The starting design is a 66-residue helical minibinder that lies against its target, S23 ribosomal protein, mainly along its second helix. Every structure and binding outcome described here is a computational prediction, not a measurement.

Target sequence: MADVIRNYRDLKVWQAAMALAEAVYKASDSFPNSEIYGLTSQMRRASVSIASNIAEGFGRDSNGVFVQFLRVAQGSLKELETQILLACRVGVCPTENETELLRRCEEIGKMLRSLIRAVQAKQSSE

Starting binder sequence: MSDEELIEKMKETMGDLDEETNLQYLDILQRLGLLSYEEYEKLREAVYEAYEEDVKRNGKGFRVFR

Predicted structure:
Amino acid sequence: MADVIRNYRDLKVWQAAMALAEAVYKASDSFPNSEIYGLTSQMRRASVSIASNIAEGFGRDSNGVFVQFLRVAQGSLKELETQILLACRVGVCPTENETELLRRCEEIGKMLRSLIRAVQAKQSSE
Amino acid sequence: MSDEELIEKMKETMGDLDEETNLQYLDILQRLGLLSYEEYEKLREAVYEAYEEDVKRNGKGFRVFR
């Protein structure tokens, strides 16, 4: 049916994931050229994967398939968090950028966890 | 599950999220067939009530934008 939410682009969690990806691109734009095929590429790919998997899962009518995509998004989020932390430890990413990027990751993590739990809790009841 | 139990379980799961996200998640659950129409209506009402109470206390709503 044509519900209140007709498009994944209206989802707050997707919008937050897109904003995170934009922030990653902006932050990594200042990374040394030596990281083009290292942390720059890896972080950008992980950040895009989060939004991409949220969008892919939203279009599915299978609860299990939806959760599977959301879990892939969670994995990409954890991968990105690790890369952000590493980038700061090795001096590639300034601390102020790390703080902002990790804050965004935390908010998306809460959104993904809550949605997965809500779907799984109701699946057990049904 | 009683209405009170239903609302409490959803608060534990989604209570830290803002109003719009809560409402979106309820829409998703209904679309997936995981909420009856009655459950959906009750949870939406609970979200609106919680948001109104949070605005009275904090002036911004749940986990307001930053």

Early in that helix, the binder's Glu20 forms a salt bridge with target Lys12, and its Gln24 hydrogen-bonds to the target backbone at Asp10 and Lys12. Binder Tyr25, Ile28, Leu29 and Leu32 cover a largely nonpolar target surface that includes Phe58, Phe66, Met111, Leu115, Ala118 and Val119. Past the helix, binder Leu34, Leu35 and Glu39 gather around target Lys122. The binder's first helix sets Thr13 against target Ser114, Arg117 and Ala118. Each candidate mutates the working design, meaning the best binder so far.

The first candidate changes threonine 13 to isoleucine. Its predicted affinity, set against the starting design, comes out ahead. Ile13 keeps the backbone hydrogen bond to target Ser114 and the contacts with Arg117 and Ala118, and now also packs against Ser114. Binder Lys9 and Met10 gain contacts with target Ala121 and Lys122, respectively, suggesting that the larger, nonpolar side chain seats the first helix better. This becomes the working design.

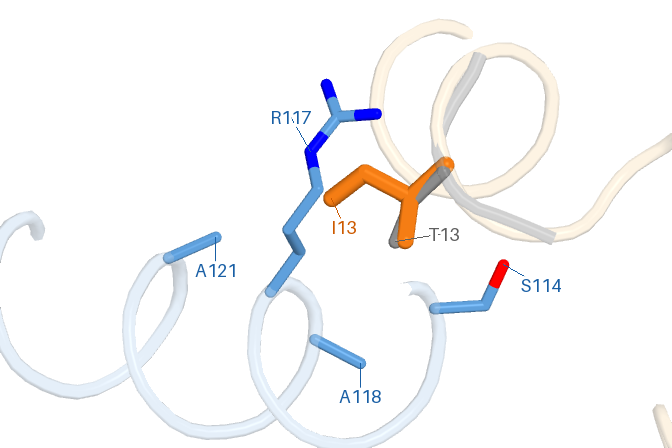
Threonine 13 to isoleucine, with the old side chain in gray, the new one in orange, and target Ser114, Arg117, Ala118 and Ala121 in blue. These views use one predicted model apiece and draw its polar contacts as dashes; the text follows the consensus of the predictions, so the two can differ.

The next candidate combines isoleucine 28 to asparagine, leucine 32 to glutamine and glutamate 39 to aspartate. Put simply, the binder is predicted to stick far less tightly. No reliable bound arrangement emerges. Ile28 and Leu32 had together covered target Phe58, Phe66 and Leu115, which polar amides probably suit poorly, and the shorter aspartate may struggle to reach target Lys122. The three effects cannot be separated.

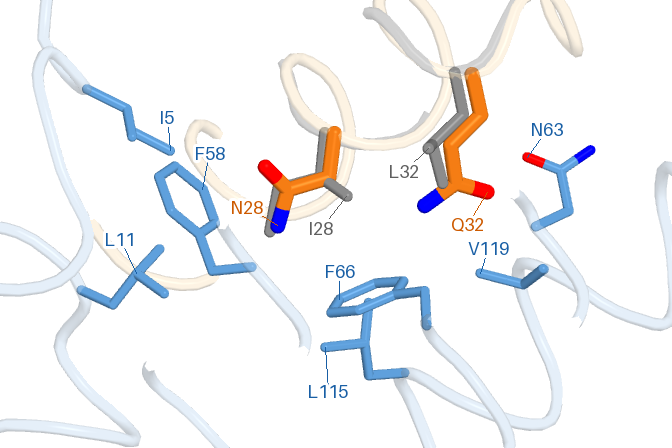
Leucine 32 to glutamine and isoleucine 28 to asparagine, overlaid on the earlier design's pose near target Phe58, Asn63, Phe66 and Leu115.

With glutamate 12 to glutamine, the binder is predicted to perform like the working design. Glu12, in the first helix, only grazes target Arg117, and Gln12 makes no lasting contact. The negative charge apparently adds little, and the mutation is not kept.

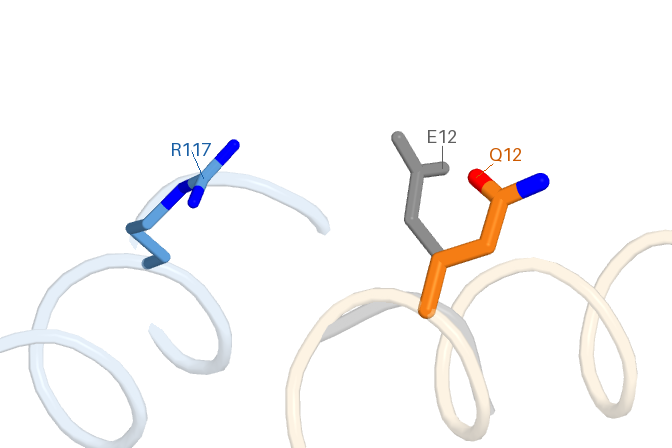
Glutamate 12 to glutamine, beside target Arg117.

For arginine 63 to lysine, computed affinity comes out even with the working design. Neither side chain engages the target consistently from this loop near the binder's end, so the conservative swap has little to disturb. Arg63 stays.

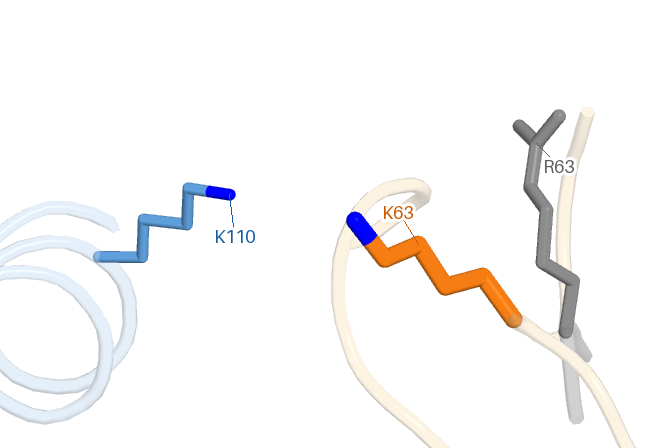
Arginine 63 to lysine, shown with target Lys110.

Lysine 9 to methionine, isoleucine 13 to methionine and aspartate 27 to asparagine together make the modelled binder hold far less tightly. Met9 shifts from target Ala121 to Lys122, while Met13 reaches target Ala121 and stops packing against Ser114, though its backbone hydrogen bond survives. Asn27 gains a hydrogen bond to the backbone of target Ile5. Meanwhile, binder Met10 loses target Lys122 and binder Ile28 loses target Phe58, so the new contacts may come at the price of poorer overall seating.

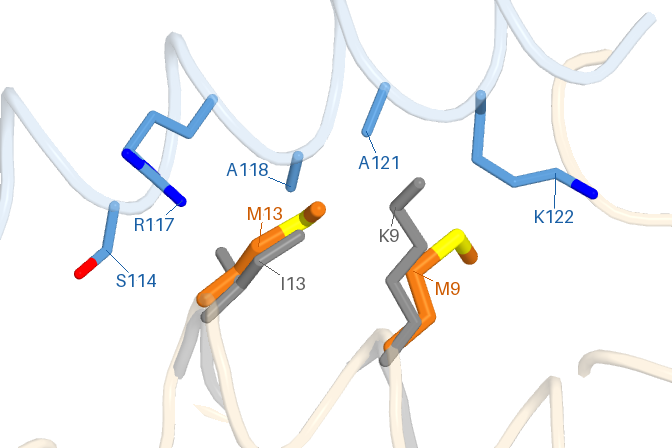
Isoleucine 13 to methionine and lysine 9 to methionine, along target Ser114, Arg117, Ala118, Ala121 and Lys122.

Assessed with leucine 34 to tryptophan, the binder is predicted to underperform the working design by a wide margin. From the loop after the second helix, Leu34 fits against target Asn63, Val119 and Lys122, with a backbone hydrogen bond to the lysine. Trp34 rests only against target Ala121 and Lys122 and lacks that bond. Binder Met10 and Ile28 also lose target Lys122 and Leu115, respectively. The indole is probably too bulky for this niche.

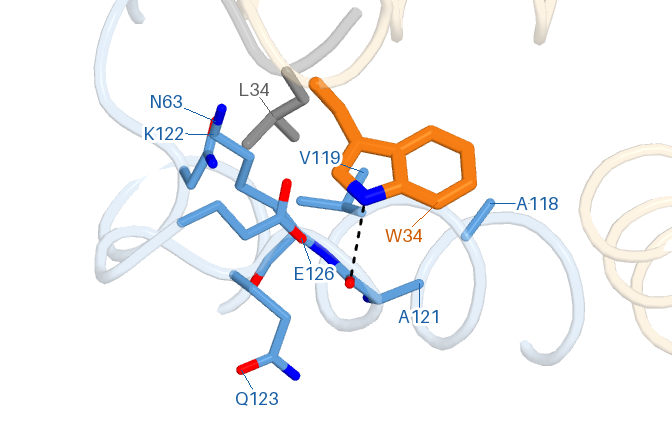
Leucine 34 to tryptophan, among target Asn63, Val119, Ala121 and Lys122.

The candidate carrying aspartate 27 to serine comes out level in predicted affinity. In the working design, Asp27 merely brushes target Val4 and Ile5, and serine likewise brushes Ile5. Binder Ile28 loses target Leu115, and binder Arg63 approaches the similarly charged target Lys110, without evident net cost. The acid seems dispensable, but serine offers no gain and is not adopted.

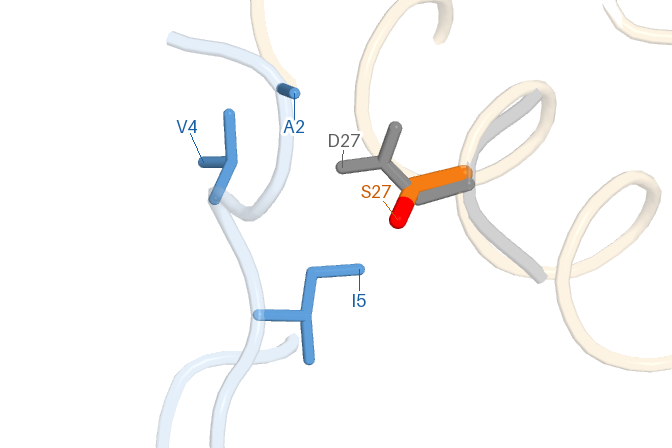
Aspartate 27 to serine, near target Ala2, Val4 and Ile5.

Another candidate changes glutamine 24 to phenylalanine, aspartate 27 to methionine and arginine 31 to tryptophan. In short, it is expected to bind much more weakly. It cannot be placed on the target with confidence. In the working design, Gln24 hydrogen-bonds to the target backbone at Asp10 and Lys12, and Arg31 does so at target Ile5. Bulky hydrophobic side chains along this edge of the second helix plausibly leave those backbone groups without partners.

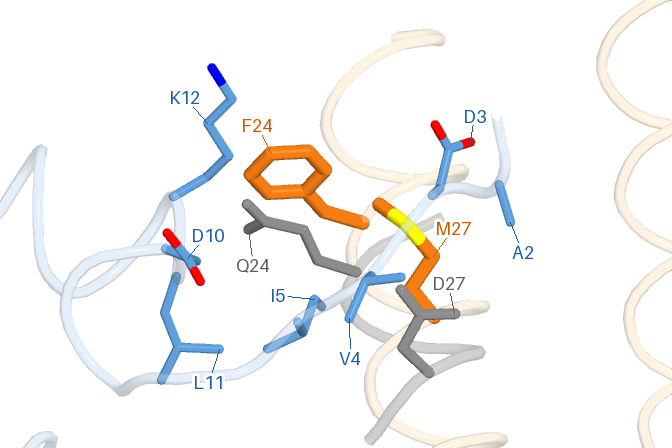
Glutamine 24 to phenylalanine and aspartate 27 to methionine, near target Val4, Ile5, Asp10, Leu11 and Lys12.

With tyrosine 25 to phenylalanine, the binder's computed performance matches the working design. Removing the hydroxyl removes a hydrogen bond to the backbone of target Met111, but the ring packs against that residue as well as target Ser114 and Leu115. Binder Gln24 also gains packing against target Lys12. The ring appears to matter more than its hydroxyl. Tyr25 stays.

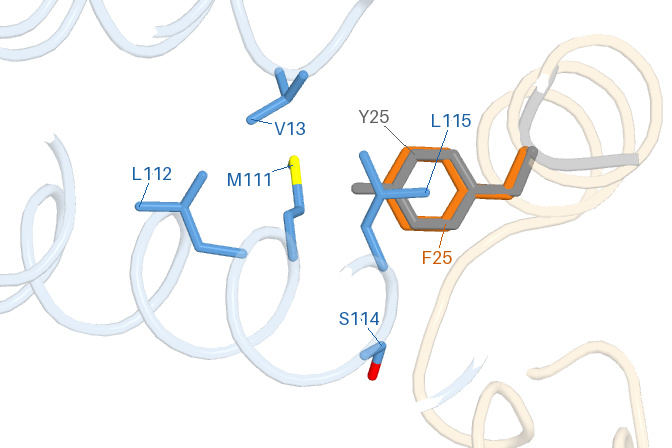
Tyrosine 25 to phenylalanine, against target Met111, Ser114 and Leu115.

For isoleucine 13 to phenylalanine, methionine 14 to glutamine and leucine 34 to phenylalanine, predicted affinity falls far behind the working design. There is no dependable pose to inspect. Met14 had only light contact with target Ser114 and Ala118, whereas Ile13 and Leu34 were both well packed. Crowding by the new rings would agree with the tryptophan result at binder position 34, though no mutation is isolated here.

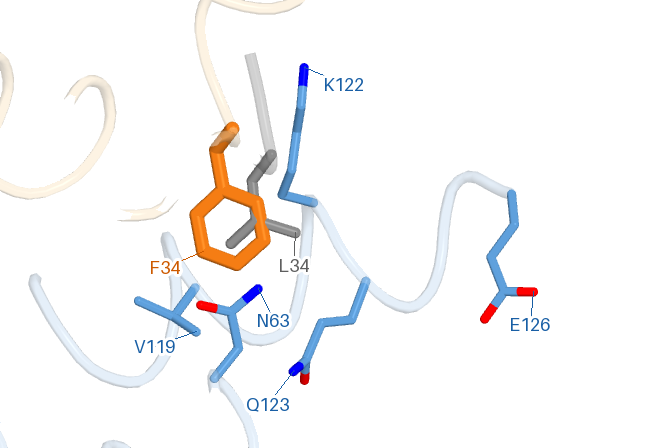
Leucine 34 to phenylalanine, with target Asn63, Val119, Lys122 and Gln123.

Glutamate 12 to aspartate, glutamine 24 to arginine and leucine 29 to valine together greatly loosen the binder's predicted hold. Its placement is again uncertain. Arginine may not reproduce the hydrogen bonds from Gln24 to the target backbone, and valine may fall short of target Ala118 and Val119, which Leu29 covers. Both are likelier causes than binder position 12, which has already tolerated glutamine.

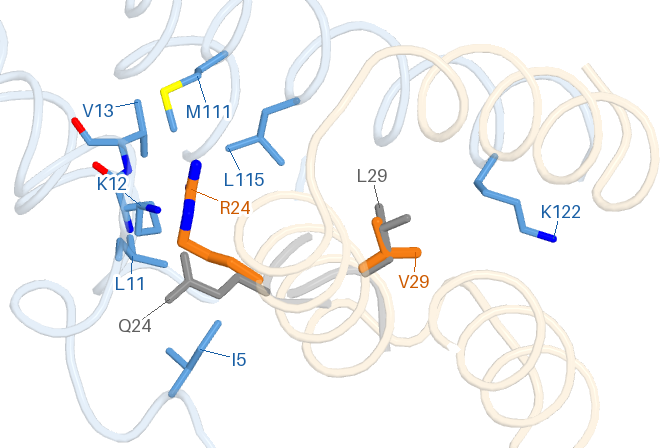
Glutamine 24 to arginine and leucine 29 to valine, overlaid on the earlier design's pose with target Ile5, Leu11, Lys12, Leu115 and Lys122.

Assessed with leucine 35 to methionine, the modelled binder underperforms the working design. Leu35 leans from its loop onto target Lys122, which methionine hardly touches. Binder Leu29 picks up that lysine, but binder Lys9 and Met10 lose target Ala121 and Lys122. Branched leucine may support the lysine's hydrocarbon stem better, in a position the first helix can also reach.

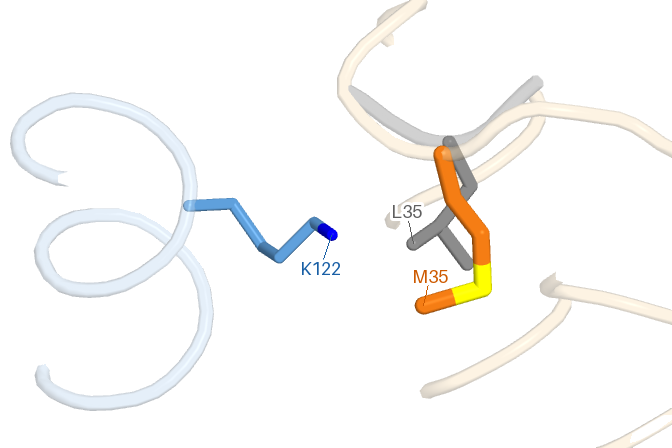
Leucine 35 to methionine, beside target Lys122.

The candidate with lysine 9 to isoleucine, isoleucine 13 to threonine and threonine 21 to valine comes out behind in computed affinity. Thr13 retains the backbone hydrogen bond but packs only against target Arg117, giving up packing against Ser114 and Ala118. Ile9 just skims target Ala121, while Val21 gains packing against target Lys12 and binder Met14 against target Ala118. The return to threonine is the likeliest cause, since it undoes a mutation already examined alone.

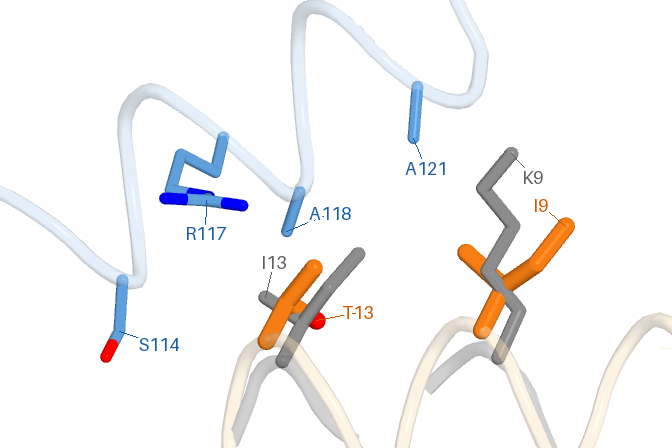
Isoleucine 13 to threonine and lysine 9 to isoleucine, facing target Ser114, Arg117, Ala118 and Ala121.

Next come leucine 6 to phenylalanine, methionine 10 to serine and glutamate 12 to glutamine. Put simply, this binder is predicted to stick much less tightly. None of the new first-helix residues holds a target contact, and binder Lys9 loses target Ala121. Small, polar serine cannot replace the packing of Met10 against target Lys122, which is a plausible cause. Gln12 was neutral alone, but Phe6 may share the blame.

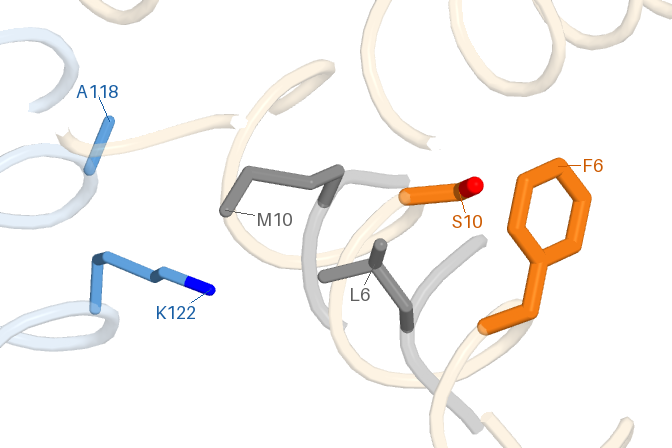
Leucine 6 to phenylalanine and methionine 10 to serine, near target Ala118 and Lys122.

With lysine 9 to isoleucine, aspartate 18 to glycine and aspartate 27 to tyrosine, the binder is expected to perform about like the working design. Ile9 leaves target Ala121, loop residue Gly18 gives up a salt bridge to target Lys12, and binder Ile28 loses target Leu115. Tyr27 gains packing against target Ile5. These changes may be individually minor or may cancel, and none is carried forward.

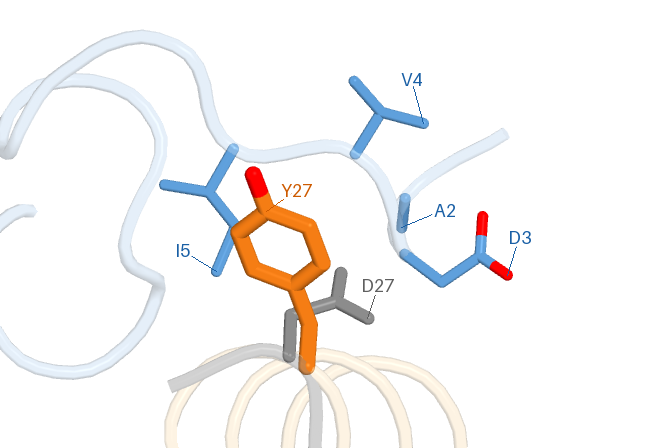
Aspartate 27 to tyrosine, beside target Ala2, Asp3, Val4 and Ile5.

For glutamate 20 to histidine, arginine 31 to methionine and leucine 34 to lysine, modelled affinity comes out far behind. His20 still touches target Lys12 but forms no salt bridge, and Met31 loses the hydrogen bond to target Ile5. Lys34 leaves target Asn63 and Val119 and puts a positive charge beside target Lys122, which binder Met10 and Leu35 no longer contact. The damage is probably spread over several sites.

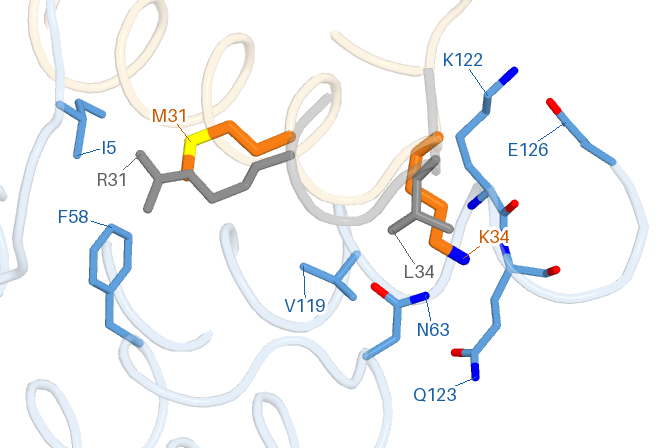
Leucine 34 to lysine and arginine 31 to methionine, with target Ile5, Phe58, Asn63, Val119 and Lys122.

Lysine 9 to leucine, threonine 21 to valine and glutamine 30 to tyrosine together are predicted to make the binder stick more tightly. Thr21, early in the second helix, only grazes target Lys12 and Met111, whereas Val21 packs against both. A methyl in place of a hydroxyl plausibly suits the methionine and the lysine's stem. Leu9 has slight contact with target Ala121, and binder position 30 has no lasting contact before or after. Valine offers the clearest explanation, but it is never tested alone and also appeared in a losing combination with Thr13. All three mutations enter the working design.

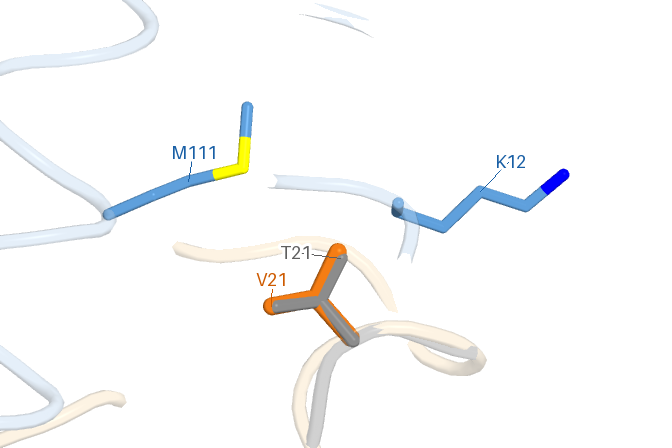
Threonine 21 to valine, beside target Lys12 and Met111.

Assessed with phenylalanine 62 to lysine, the binder is predicted to perform like this updated working design. Neither residue holds onto the target from the binder's terminal loop, and a new contact between binder Asp27 and target Val4 brings no evident benefit. Phe62 stays.

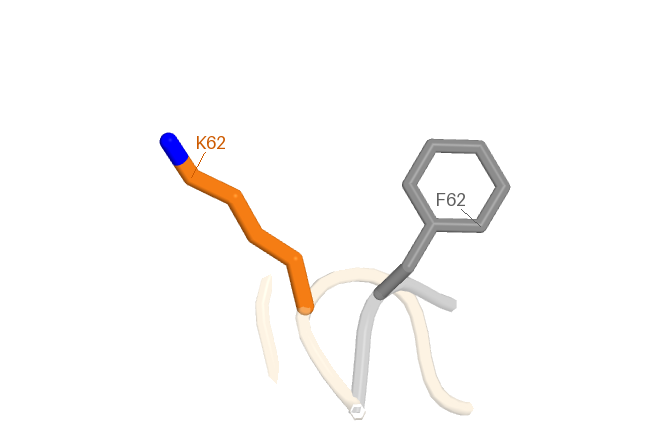
Phenylalanine 62 to lysine, with no target residue near enough to draw.

The best design overall therefore carries lysine 9 to leucine, threonine 13 to isoleucine, threonine 21 to valine and glutamine 30 to tyrosine. Its predicted binding is far better than the starting design's, and its interface is modelled with confidence.

Final binder sequence: MSDEELIELMKEIMGDLDEEVNLQYLDILYRLGLLSYEEYEKLREAVYEAYEEDVKRNGKGFRVFR

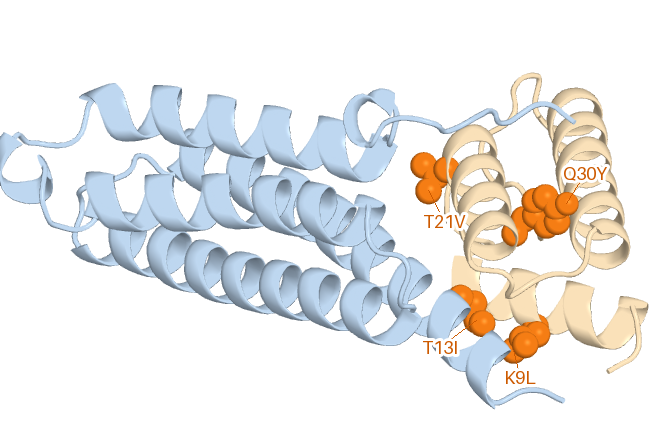
The whole final complex, with the target in pale blue, the binder in pale orange and the side chains that differ from the start as orange spheres.

Against this target, the predictions favor a closely fitted hydrophobic center with specific polar contacts at its edge. Binder Ile28, Leu29 and Leu32 cover the target surface around Phe58, Phe66, Leu115 and Val119, alongside either tyrosine or phenylalanine at binder position 25. Single mutations support isoleucine over threonine at binder position 13, leucine over tryptophan at 34 and leucine over methionine at 35. Combined mutations suggest, less firmly, keeping binder Val21 against target Lys12 and Met111, binder Met10 against target Lys122, and binder Gln24 bonded to the target backbone. The same caution applies to the salt bridges from binder Glu20 and Glu39 to target Lys12 and Lys122.

Binder positions 12, 27, 62 and 63 tolerate the single substitutions tried, without predicted gain. The predictions disfavor aromatic or charged replacements for binder Leu34, as well as combinations that make the hydrophobic center polar, shrink binder Met10, or replace binder Ile13 or Gln24 with longer or bulkier side chains.